The target was RNA polymerase subunit sigma-70 from Weissella, possibly a single domain of it.

Target sequence: MLSILEQEKELDVKQKQKNVKEFFEKELPIIMIRAHTSYIDLESPLIDDMPKVKHNDNTTDTKLTVYMQSKIWLSQILEAMQAVPERPRAFLKYQYLQRLKWLEIEDITGYSSRSGLHFLNQGFISFANAFVDIYDFRAWLN

Starting nanobody (VHH), numbered sequentially along the chain: QVQLQESGGGLVQAGGSLRLSCAASGSDISKLEVGWYRQAPGKQREFVAISYKELEGFAGSVKGRFTISRDNAKNTVYLQMNSLEPEDTAVYYCNVNKIKAQYWGQGTQVTVSA

Structure prediction before any mutation:
């Protein structure tokens, strides 16, 4: 039986993993849309100039701010993903950037969905640790 | 967690220059998005500038007149304001914009006389 401290540590880890998973499922796609970026674009440097095609009539500061903020956040997300160990990082990319189905991931990697989930969970924690300066995924932040 | 302190505001004649400073503690500013905003009396706070590493963006009203720089050793971001006009009169705020949290400084007054 785990000690009370060890039980609290495990619950904190599981909640952190849940929060990171939710972030990848719900927030990341929105950020990518607002940054005008697809997974194909992620294989190019994010240091490109601003889009050449502006919105019609108004180059409003609000729209520029949302676009720039989203590009910056995406850059920070990708940097944090590079800090994740290689195998967990690959599964994060397959699942959340390329949005492959588990059968496709299994075909590419040779790992079962159970093993893949283990790598994803490791990736969530590693990502959270690398991303702490941007957003802290600790359970008590809500 | 991030604490921000603006300085460098003051009274200046039109056409003059000021450099604002935003000193940060509690986080490494080199890893963070830093923005500058301003609020004139009776108006809503408006965007001035945003910076992250090599990425920069400026409001149209200040583009070409304002620039941003950083001193990472001092954990400080600067807003260089040139060719100031009376319409630039406002309280200037720096902010650190994390995805689900924003941190603001207290603001520094800039007054541009005709």
């Amino acid at each position: 039986m785990l000690s009370i401290l060890e039980q609290e540590k495990e619950l904190d880890v599981k909640q952190k993993q849940k929060n990171v998973k939710e972030f990848f499922e719900k927030e990341l796609p929105i950020i990518m849309i607002r940054a005008h970026t697809s997974y194909i674009d992620l294989e190019s440097p994010l240091i490109d100039d601003m889009p050449k095609v502006k919105h019609n009539d108004n180059t409003t500061d609000t729209k520029l701010t949302v676009y720039m903020q989203s590009k910056i956040w995406l850059s920070q997300i990708l940097e944090a993903m590079q800090a994740v160990p290689e195998r967990p990082r690959a599964f994060l990319k397959y699942q959340y950037l390329q949005r492959l189905k588990w059968l496709e991931i299994e075909d590419i990697t040779g790992y079962s969905s159970r093993s893949g989930l283990h790598f994803l969970n490791q990736g969530f924690i590693s990502f959270a640790n690398a991303f702490v300066d941007i957003y802290d995924f600790r359970a008590w932040l809500n | 967690q991030v604490q921000l302190q603006e300085s460098g505001g003051g009274l200046v004649q039109a056409g003059g220059s000021l450099r604002l400073s935003c000193a940060a503690s509690g986080s490494d500013i080199s890893k963070l998005e830093v923005g500058w905003y301003r609020q004139a009396p009776g108006k809503q706070r408006e965007f001035v500038a945003i910076s992250y590493k090599e990425l920069e963006g400026f409001a149209g009203s200040v583009k070409g007149r304002f620039t941003i720089s950083r001193d990472n050793a001092k954990n400080t971001v600067y807003l260089q304001m040139n060719s100031l006009e009376p319409e630039d009169t406002a309280v200037y705020y720096c902010n650190v914009n994390k995805i689900k949290a924003q941190y603001w400084g207290q603001g520094t007054q800039v007054t541009v006389s005709a």

Every structure and effect reported here was computed from a model of the complex, and none was measured.

## Candidate 1: I50W, Y52V and G57Q

Three swaps were combined in the binder's CDR2. The starting design, which served as the incumbent, had no reliable placement on the target, so the old residues had no assignable contacts. The candidate ranked worse. It also lacked a dependable pose, and the swaps' effects could not be separated.

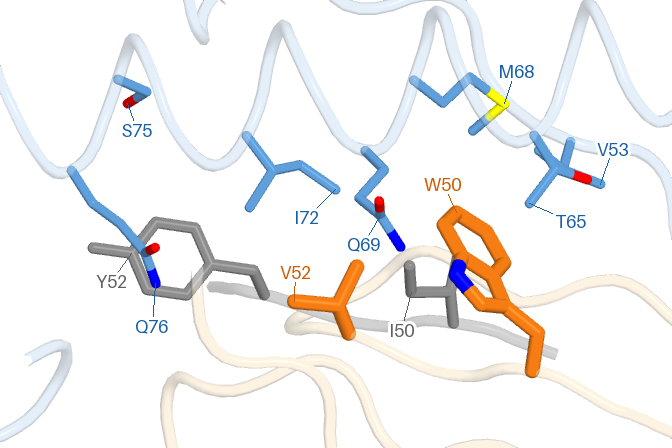
The Y52V and I50W swaps near target M68, Q69, I72 and Q76, with old side chains in gray, new ones in orange and target residues in blue. Here and below, any dashes link polar atoms that lie close in one sampled model; some don't hold up in repeat predictions, and the text doesn't count them.

## Candidate 2: F58S

Binder F58, a CDR2 aromatic with no established partner, became a small, polar serine. Predicted affinity decreased. The complex remained unresolved, leaving no contacts to explain the drop.

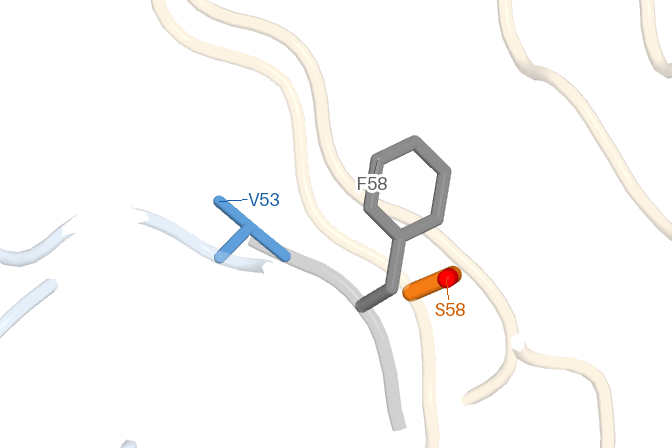
The F58S swap with target V53.

## Candidate 3: Y52F

This swap removed only the hydroxyl from binder Y52 in CDR2, whose contacts were still unknown. It was predicted to diminish binding. No credible pose emerged, although the result suggested a use for the hydroxyl.

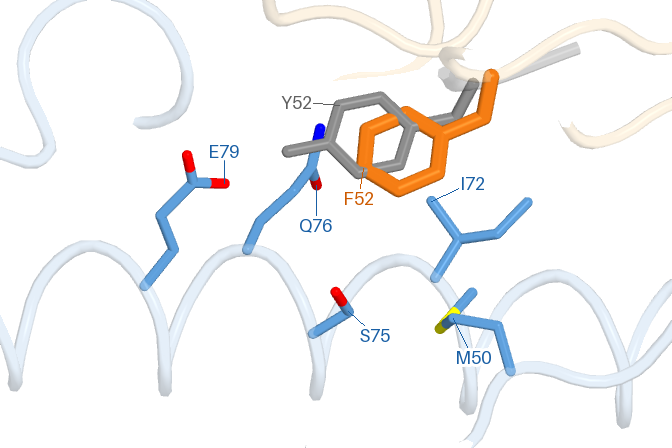
The Y52F swap with target I72, S75, Q76 and E79.

## Candidate 4: I99V

In CDR3, binder I99, also without defined contacts, was shortened by one carbon. The valine variant ranked worse. Reduced hydrophobic surface was a possible cause, but the placement was too uncertain to confirm it.

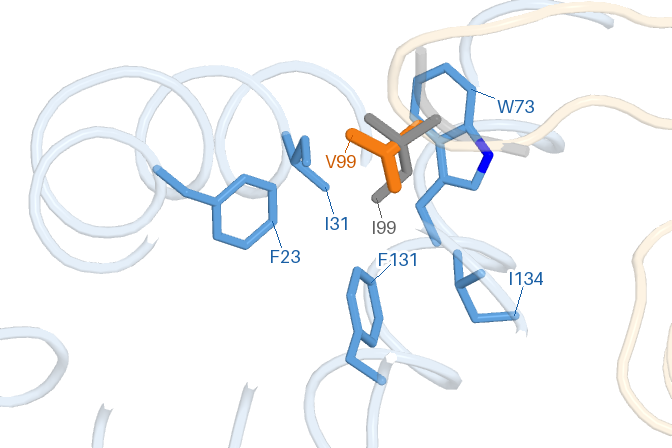
The I99V swap with target F23, W73, F131 and I134.

## Candidate 5: I50N

A polar amide replaced the hydrocarbon side chain of binder I50, a CDR2 residue with no known partner. Predicted affinity decreased. The model again failed to settle on a pose, so a preference for nonpolar character here was only tentative.

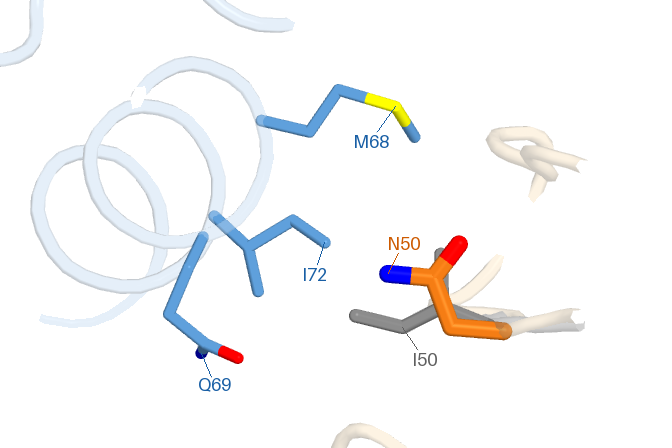
The I50N swap with target M68, Q69 and I72.

## Candidate 6: K53Y

Binder K53 in CDR2, with its partners undetermined, exchanged a positive charge for an aromatic ring. The swap was predicted to diminish binding. The lost charge may have mattered, but there was no trustworthy interface in which to check.

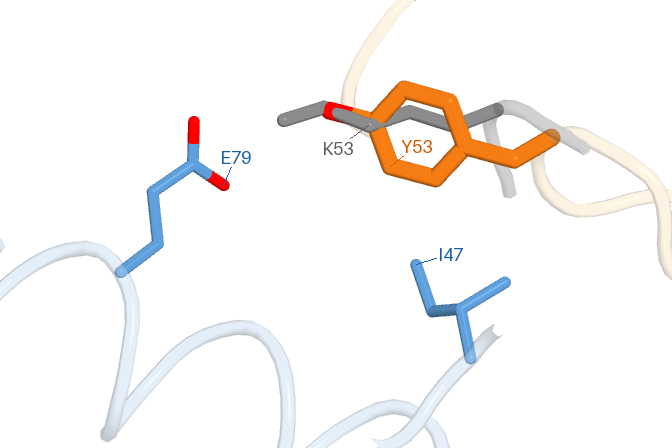
The K53Y swap with target I47 and E79.

## Candidate 7: E33L

The acidic binder residue E33 in CDR1, likewise without assignable contacts, became leucine. Predicted affinity increased, and the candidate became the incumbent. A defined pose appeared, with L33 resting against target Q69 and I72. Glutamate is costly to bury beside uncharged residues, so removing its charge probably let the binder settle on this helical surface.

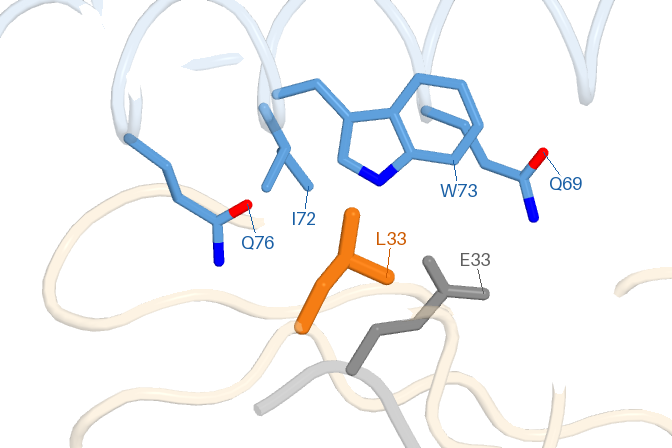
The E33L swap with target Q69, I72, W73 and Q76.

## Candidate 8: S51R

Binder S51 in CDR2 had no consistent contact with the target and was replaced by arginine. The ranking was essentially unchanged, and the incumbent stayed. R51 found no lasting partner either, although binder L32 gained a contact with target D133. Position 51 apparently lay outside the interface, where an added charge had little to offer.

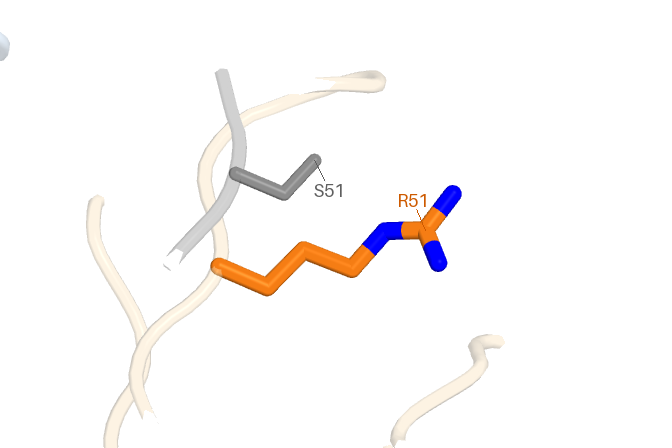
The S51R swap, with no target residue near enough to be drawn.

## Candidate 9: Y52D

In the incumbent, binder Y52 lay against target I72 and Q76 and hydrogen-bonded to E79. Replacing it with aspartate decreased predicted affinity sharply. The defined pose was lost. Aspartate probably could not cover the surface that the ring had, and it would have brought a negative charge toward the acidic E79.

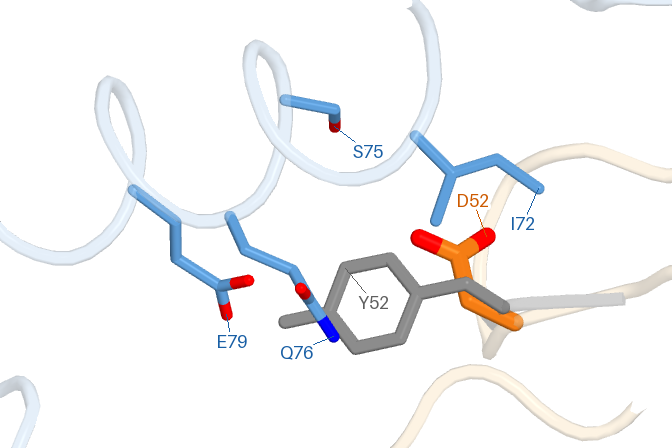
The Y52D variant laid onto the earlier design's pose, with target I72, S75, Q76 and E79.

## Candidate 10: K100W

Tryptophan replaced binder K100, a CDR3 residue that leaned on target Y135. The candidate ranked far worse. It could no longer be placed reliably, perhaps because a rigid, bulky ring did not fit where the flexible lysine had, or because the positive charge was needed.

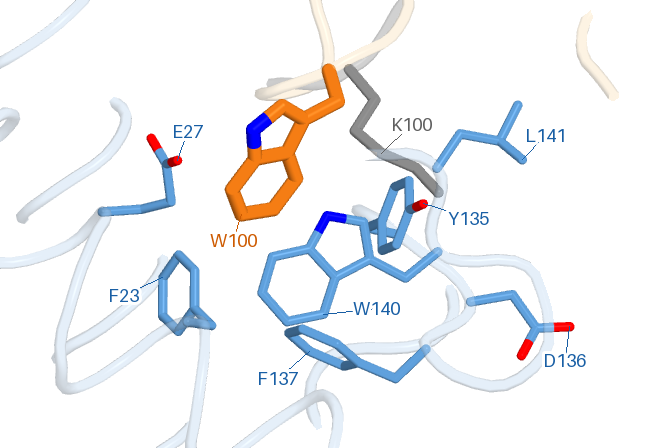
The K100W swap with target F23, E27, Y135 and W140.

## Candidate 11: Y52R

Binder Y52, with its contacts to target I72, Q76 and E79, was changed to arginine. This was predicted to diminish binding, and the pose again became uncertain. A charge complementary to E79 was evidently not enough. Together with the phenylalanine and aspartate results, this suggested that the site favored both a ring and a hydroxyl.

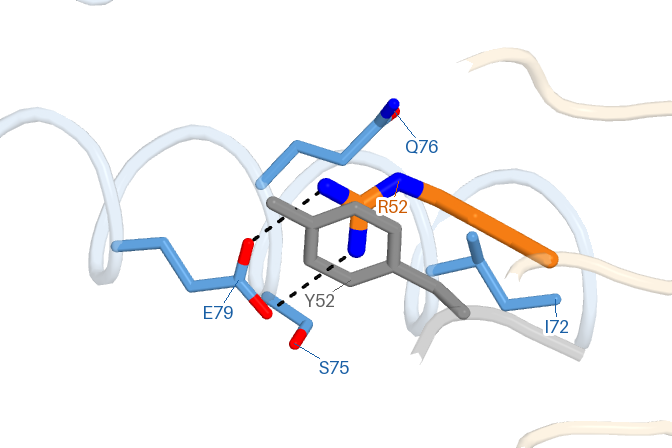
The Y52R swap with target I72, S75, Q76 and E79.

## Candidate 12: K31R

Binder K31 in CDR1 packed against target D133 and formed a salt bridge with it. Swapping it for arginine was predicted to boost binding greatly, and this design, which retained L33, became the incumbent. The pose shifted. R31 formed salt bridges with both target E79 and D133, and it made a backbone hydrogen bond to Q76. Arginine's broad charged group suits a pair of acids, but the repositioning and the backbone bond may have contributed as much.

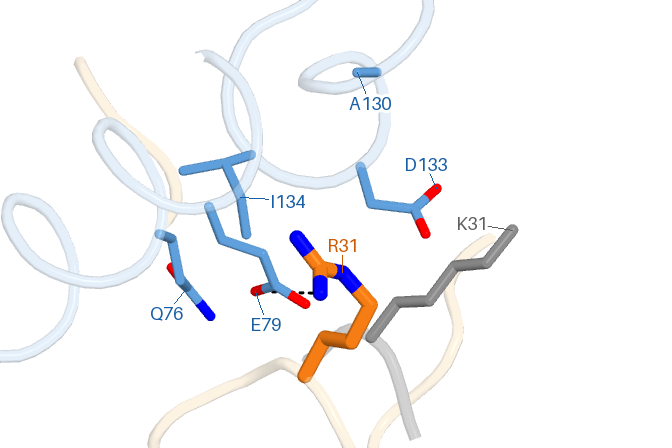
The K31R swap with target Q76, E79 and D133.

## Candidate 13: S27M, R31A and L32F

Three CDR1 residues changed together. Binder S27 had grazed target D133, L32 had grazed I134, and R31 had linked Q76, E79 and D133. Predicted affinity stayed about level, so the incumbent was kept.

In a shifted pose, A31 preserved the backbone bond to Q76 without either salt bridge, and M27 had no regular partner. F32 packed against I134, while binder K98 and I99 lost their contacts there and K98 lost its bond to the D133 backbone. Gains and losses may have cancelled, but arginine was not indispensable in this combination.

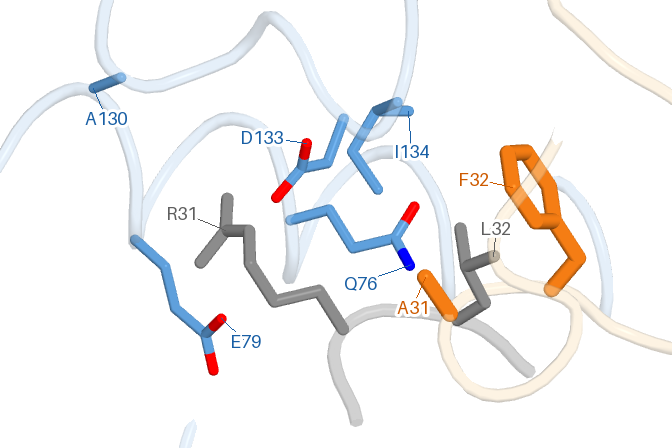
The R31A and L32F swaps with target Q76, E79, D133 and I134.

## Candidate 14: N97K

Binder N97 in CDR3, which sat against target W73, became lysine. Predicted affinity decreased steeply. K97 contacted Q69 instead, and binder R31 lost its salt bridge to E79. A long, charged side chain probably fitted poorly in a neutral site that had accommodated a compact amide.

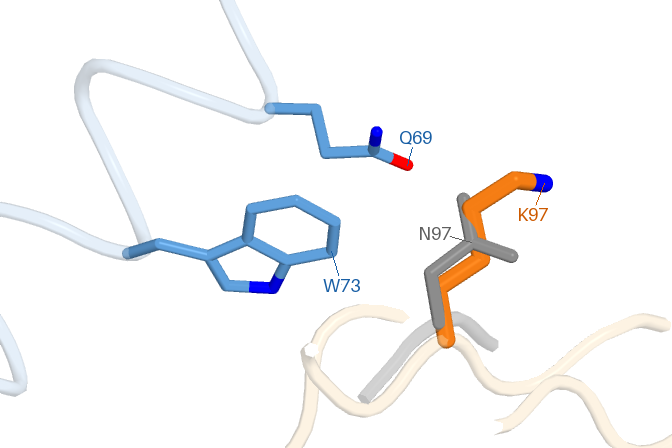
The N97K swap with target Q69 and W73.

## Candidate 15: F58Y

A hydroxyl was added to binder F58, which only brushed target K54. The candidate ranked far worse. Y58 made a similarly marginal contact with target V53. Elsewhere, binder Y52 gained packing on Q76, and binder K53 formed a salt bridge with E79 as R31 lost its own. These changes did not readily explain so large a drop.

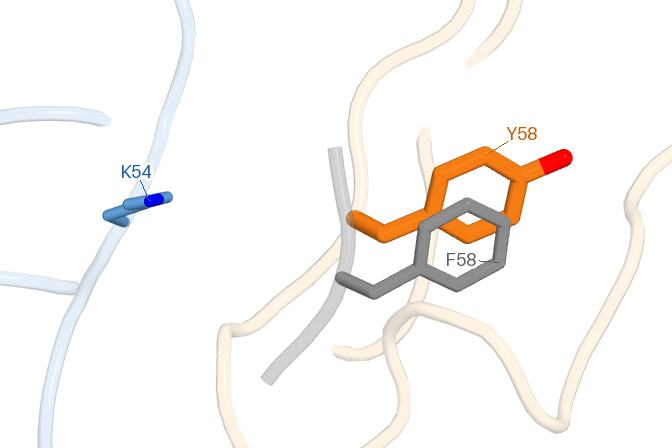
The F58Y swap with target K54.

## Candidate 16: R31K, L33S and A101T

Two CDR1 swaps accompanied one in CDR3. Binder R31 had engaged target Q76, E79 and D133, L33 had rested on Q69 and I72, and A101 had no persistent contact. The combination was predicted to boost binding and became the incumbent.

The pose moved again. K31 kept the Q76 backbone bond and the D133 salt bridge, but not the bridge to E79. S33 hydrogen-bonded to Q69 while still touching I72, and T101 remained without a partner. Binder F47 gained packing on target L64, as did binder I50 on Q69 and I72. Binder L55 lost its contact with target M50, and K100 its packing on E27. The small serine may have let the binder seat closer against the helix, but no swap was isolated in this background.

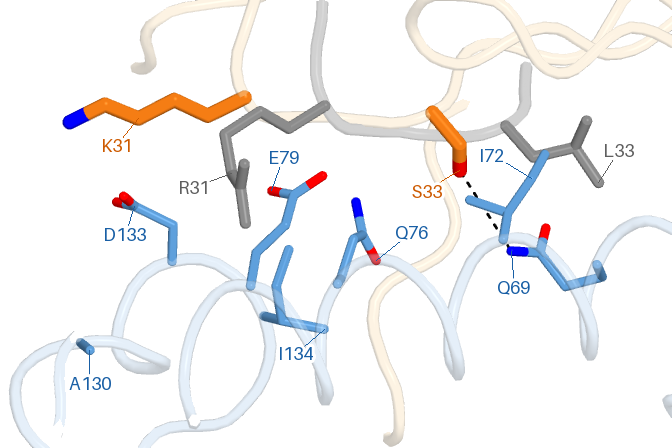
The R31K and L33S swaps with target Q69, I72, Q76, E79 and D133.

## Candidate 17: K31R, S33M and T101A

These swaps restored arginine and alanine at binder positions 31 and 101 and put methionine at 33. K31 had bonded to target Q76 and D133, S33 had engaged Q69 and I72, and T101 had no steady partner. The candidate ranked about the same, leaving the incumbent in place.

R31 kept the lysine's interactions and added a hydrogen bond to the target A130 backbone, while A101 found no partner. M33 packed across Q69, I72 and W73. Binder N97 gained packing on W73 but lost its packing and hydrogen bond with Q69. Nonpolar contact may have compensated for the hydrogen bonds lost at Q69.

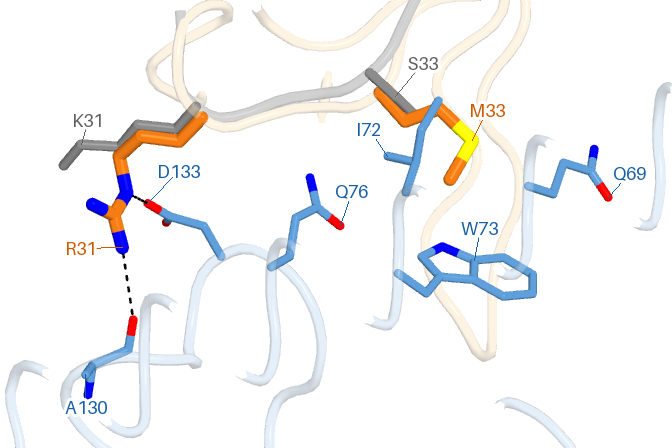
The K31R and S33M swaps with target Q69, I72, W73, Q76, A130 and D133.

## Overall result and the target's preferences

Candidate 16 was the best design. It ranked far better than the start, from which it differed only by E33S and A101T, and its interface was predicted with moderate confidence.

Final sequence: QVQLQESGGGLVQAGGSLRLSCAASGSDISKLSVGWYRQAPGKQREFVAISYKELEGFAGSVKGRFTISRDNAKNTVYLQMNSLEPEDTAVYYCNVNKIKTQYWGQGTQVTVSA

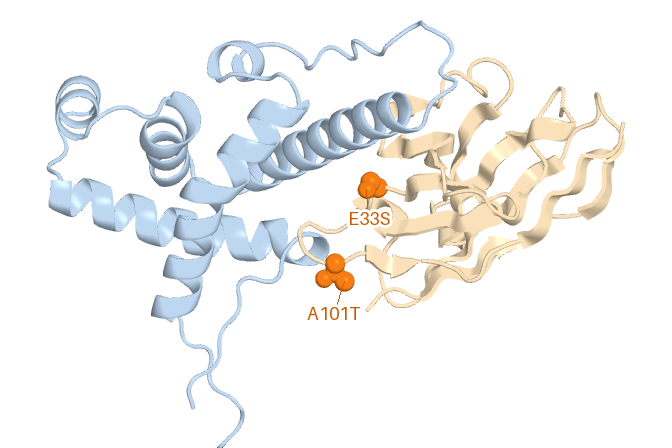
The final complex, with the target in pale blue, the binder in pale orange and the side chains that differ from the start as orange spheres.

The predictions favored an uncharged residue at binder position 33, facing target Q69 and I72. Leucine, serine and methionine all appeared in designs that outranked the glutamate-bearing start. Along the same target helix, they favored tyrosine at 52 to cover I72 and Q76 and bond to E79, and a compact amide at 97 beside Q69 and W73. Binder F47, I50 and L55 supplied further nonpolar packing along target L64 to I72.

CDR3 covered a neighboring patch. Binder I99 nestled among target F23, W73, F131, I134 and Y135 and paired its backbone with that of I134, while K98 bonded to the D133 backbone. Around these contacts, binder K31, K53 and K100 met target D133, E79 and E27, respectively. Position 31 made its backbone bond to Q76 as lysine, arginine or alanine, and arginine's advantage depended on the surrounding sequence. Binder E46 remained near the like-charged target D61, a possible repulsion that went untested.

The predictions disfavored glutamate at binder position 33, replacing Y52, lysine at 97, shortening I99, asparagine at 50 and aromatics in place of K53 or K100. They also favored keeping F58, for reasons its contacts did not reveal.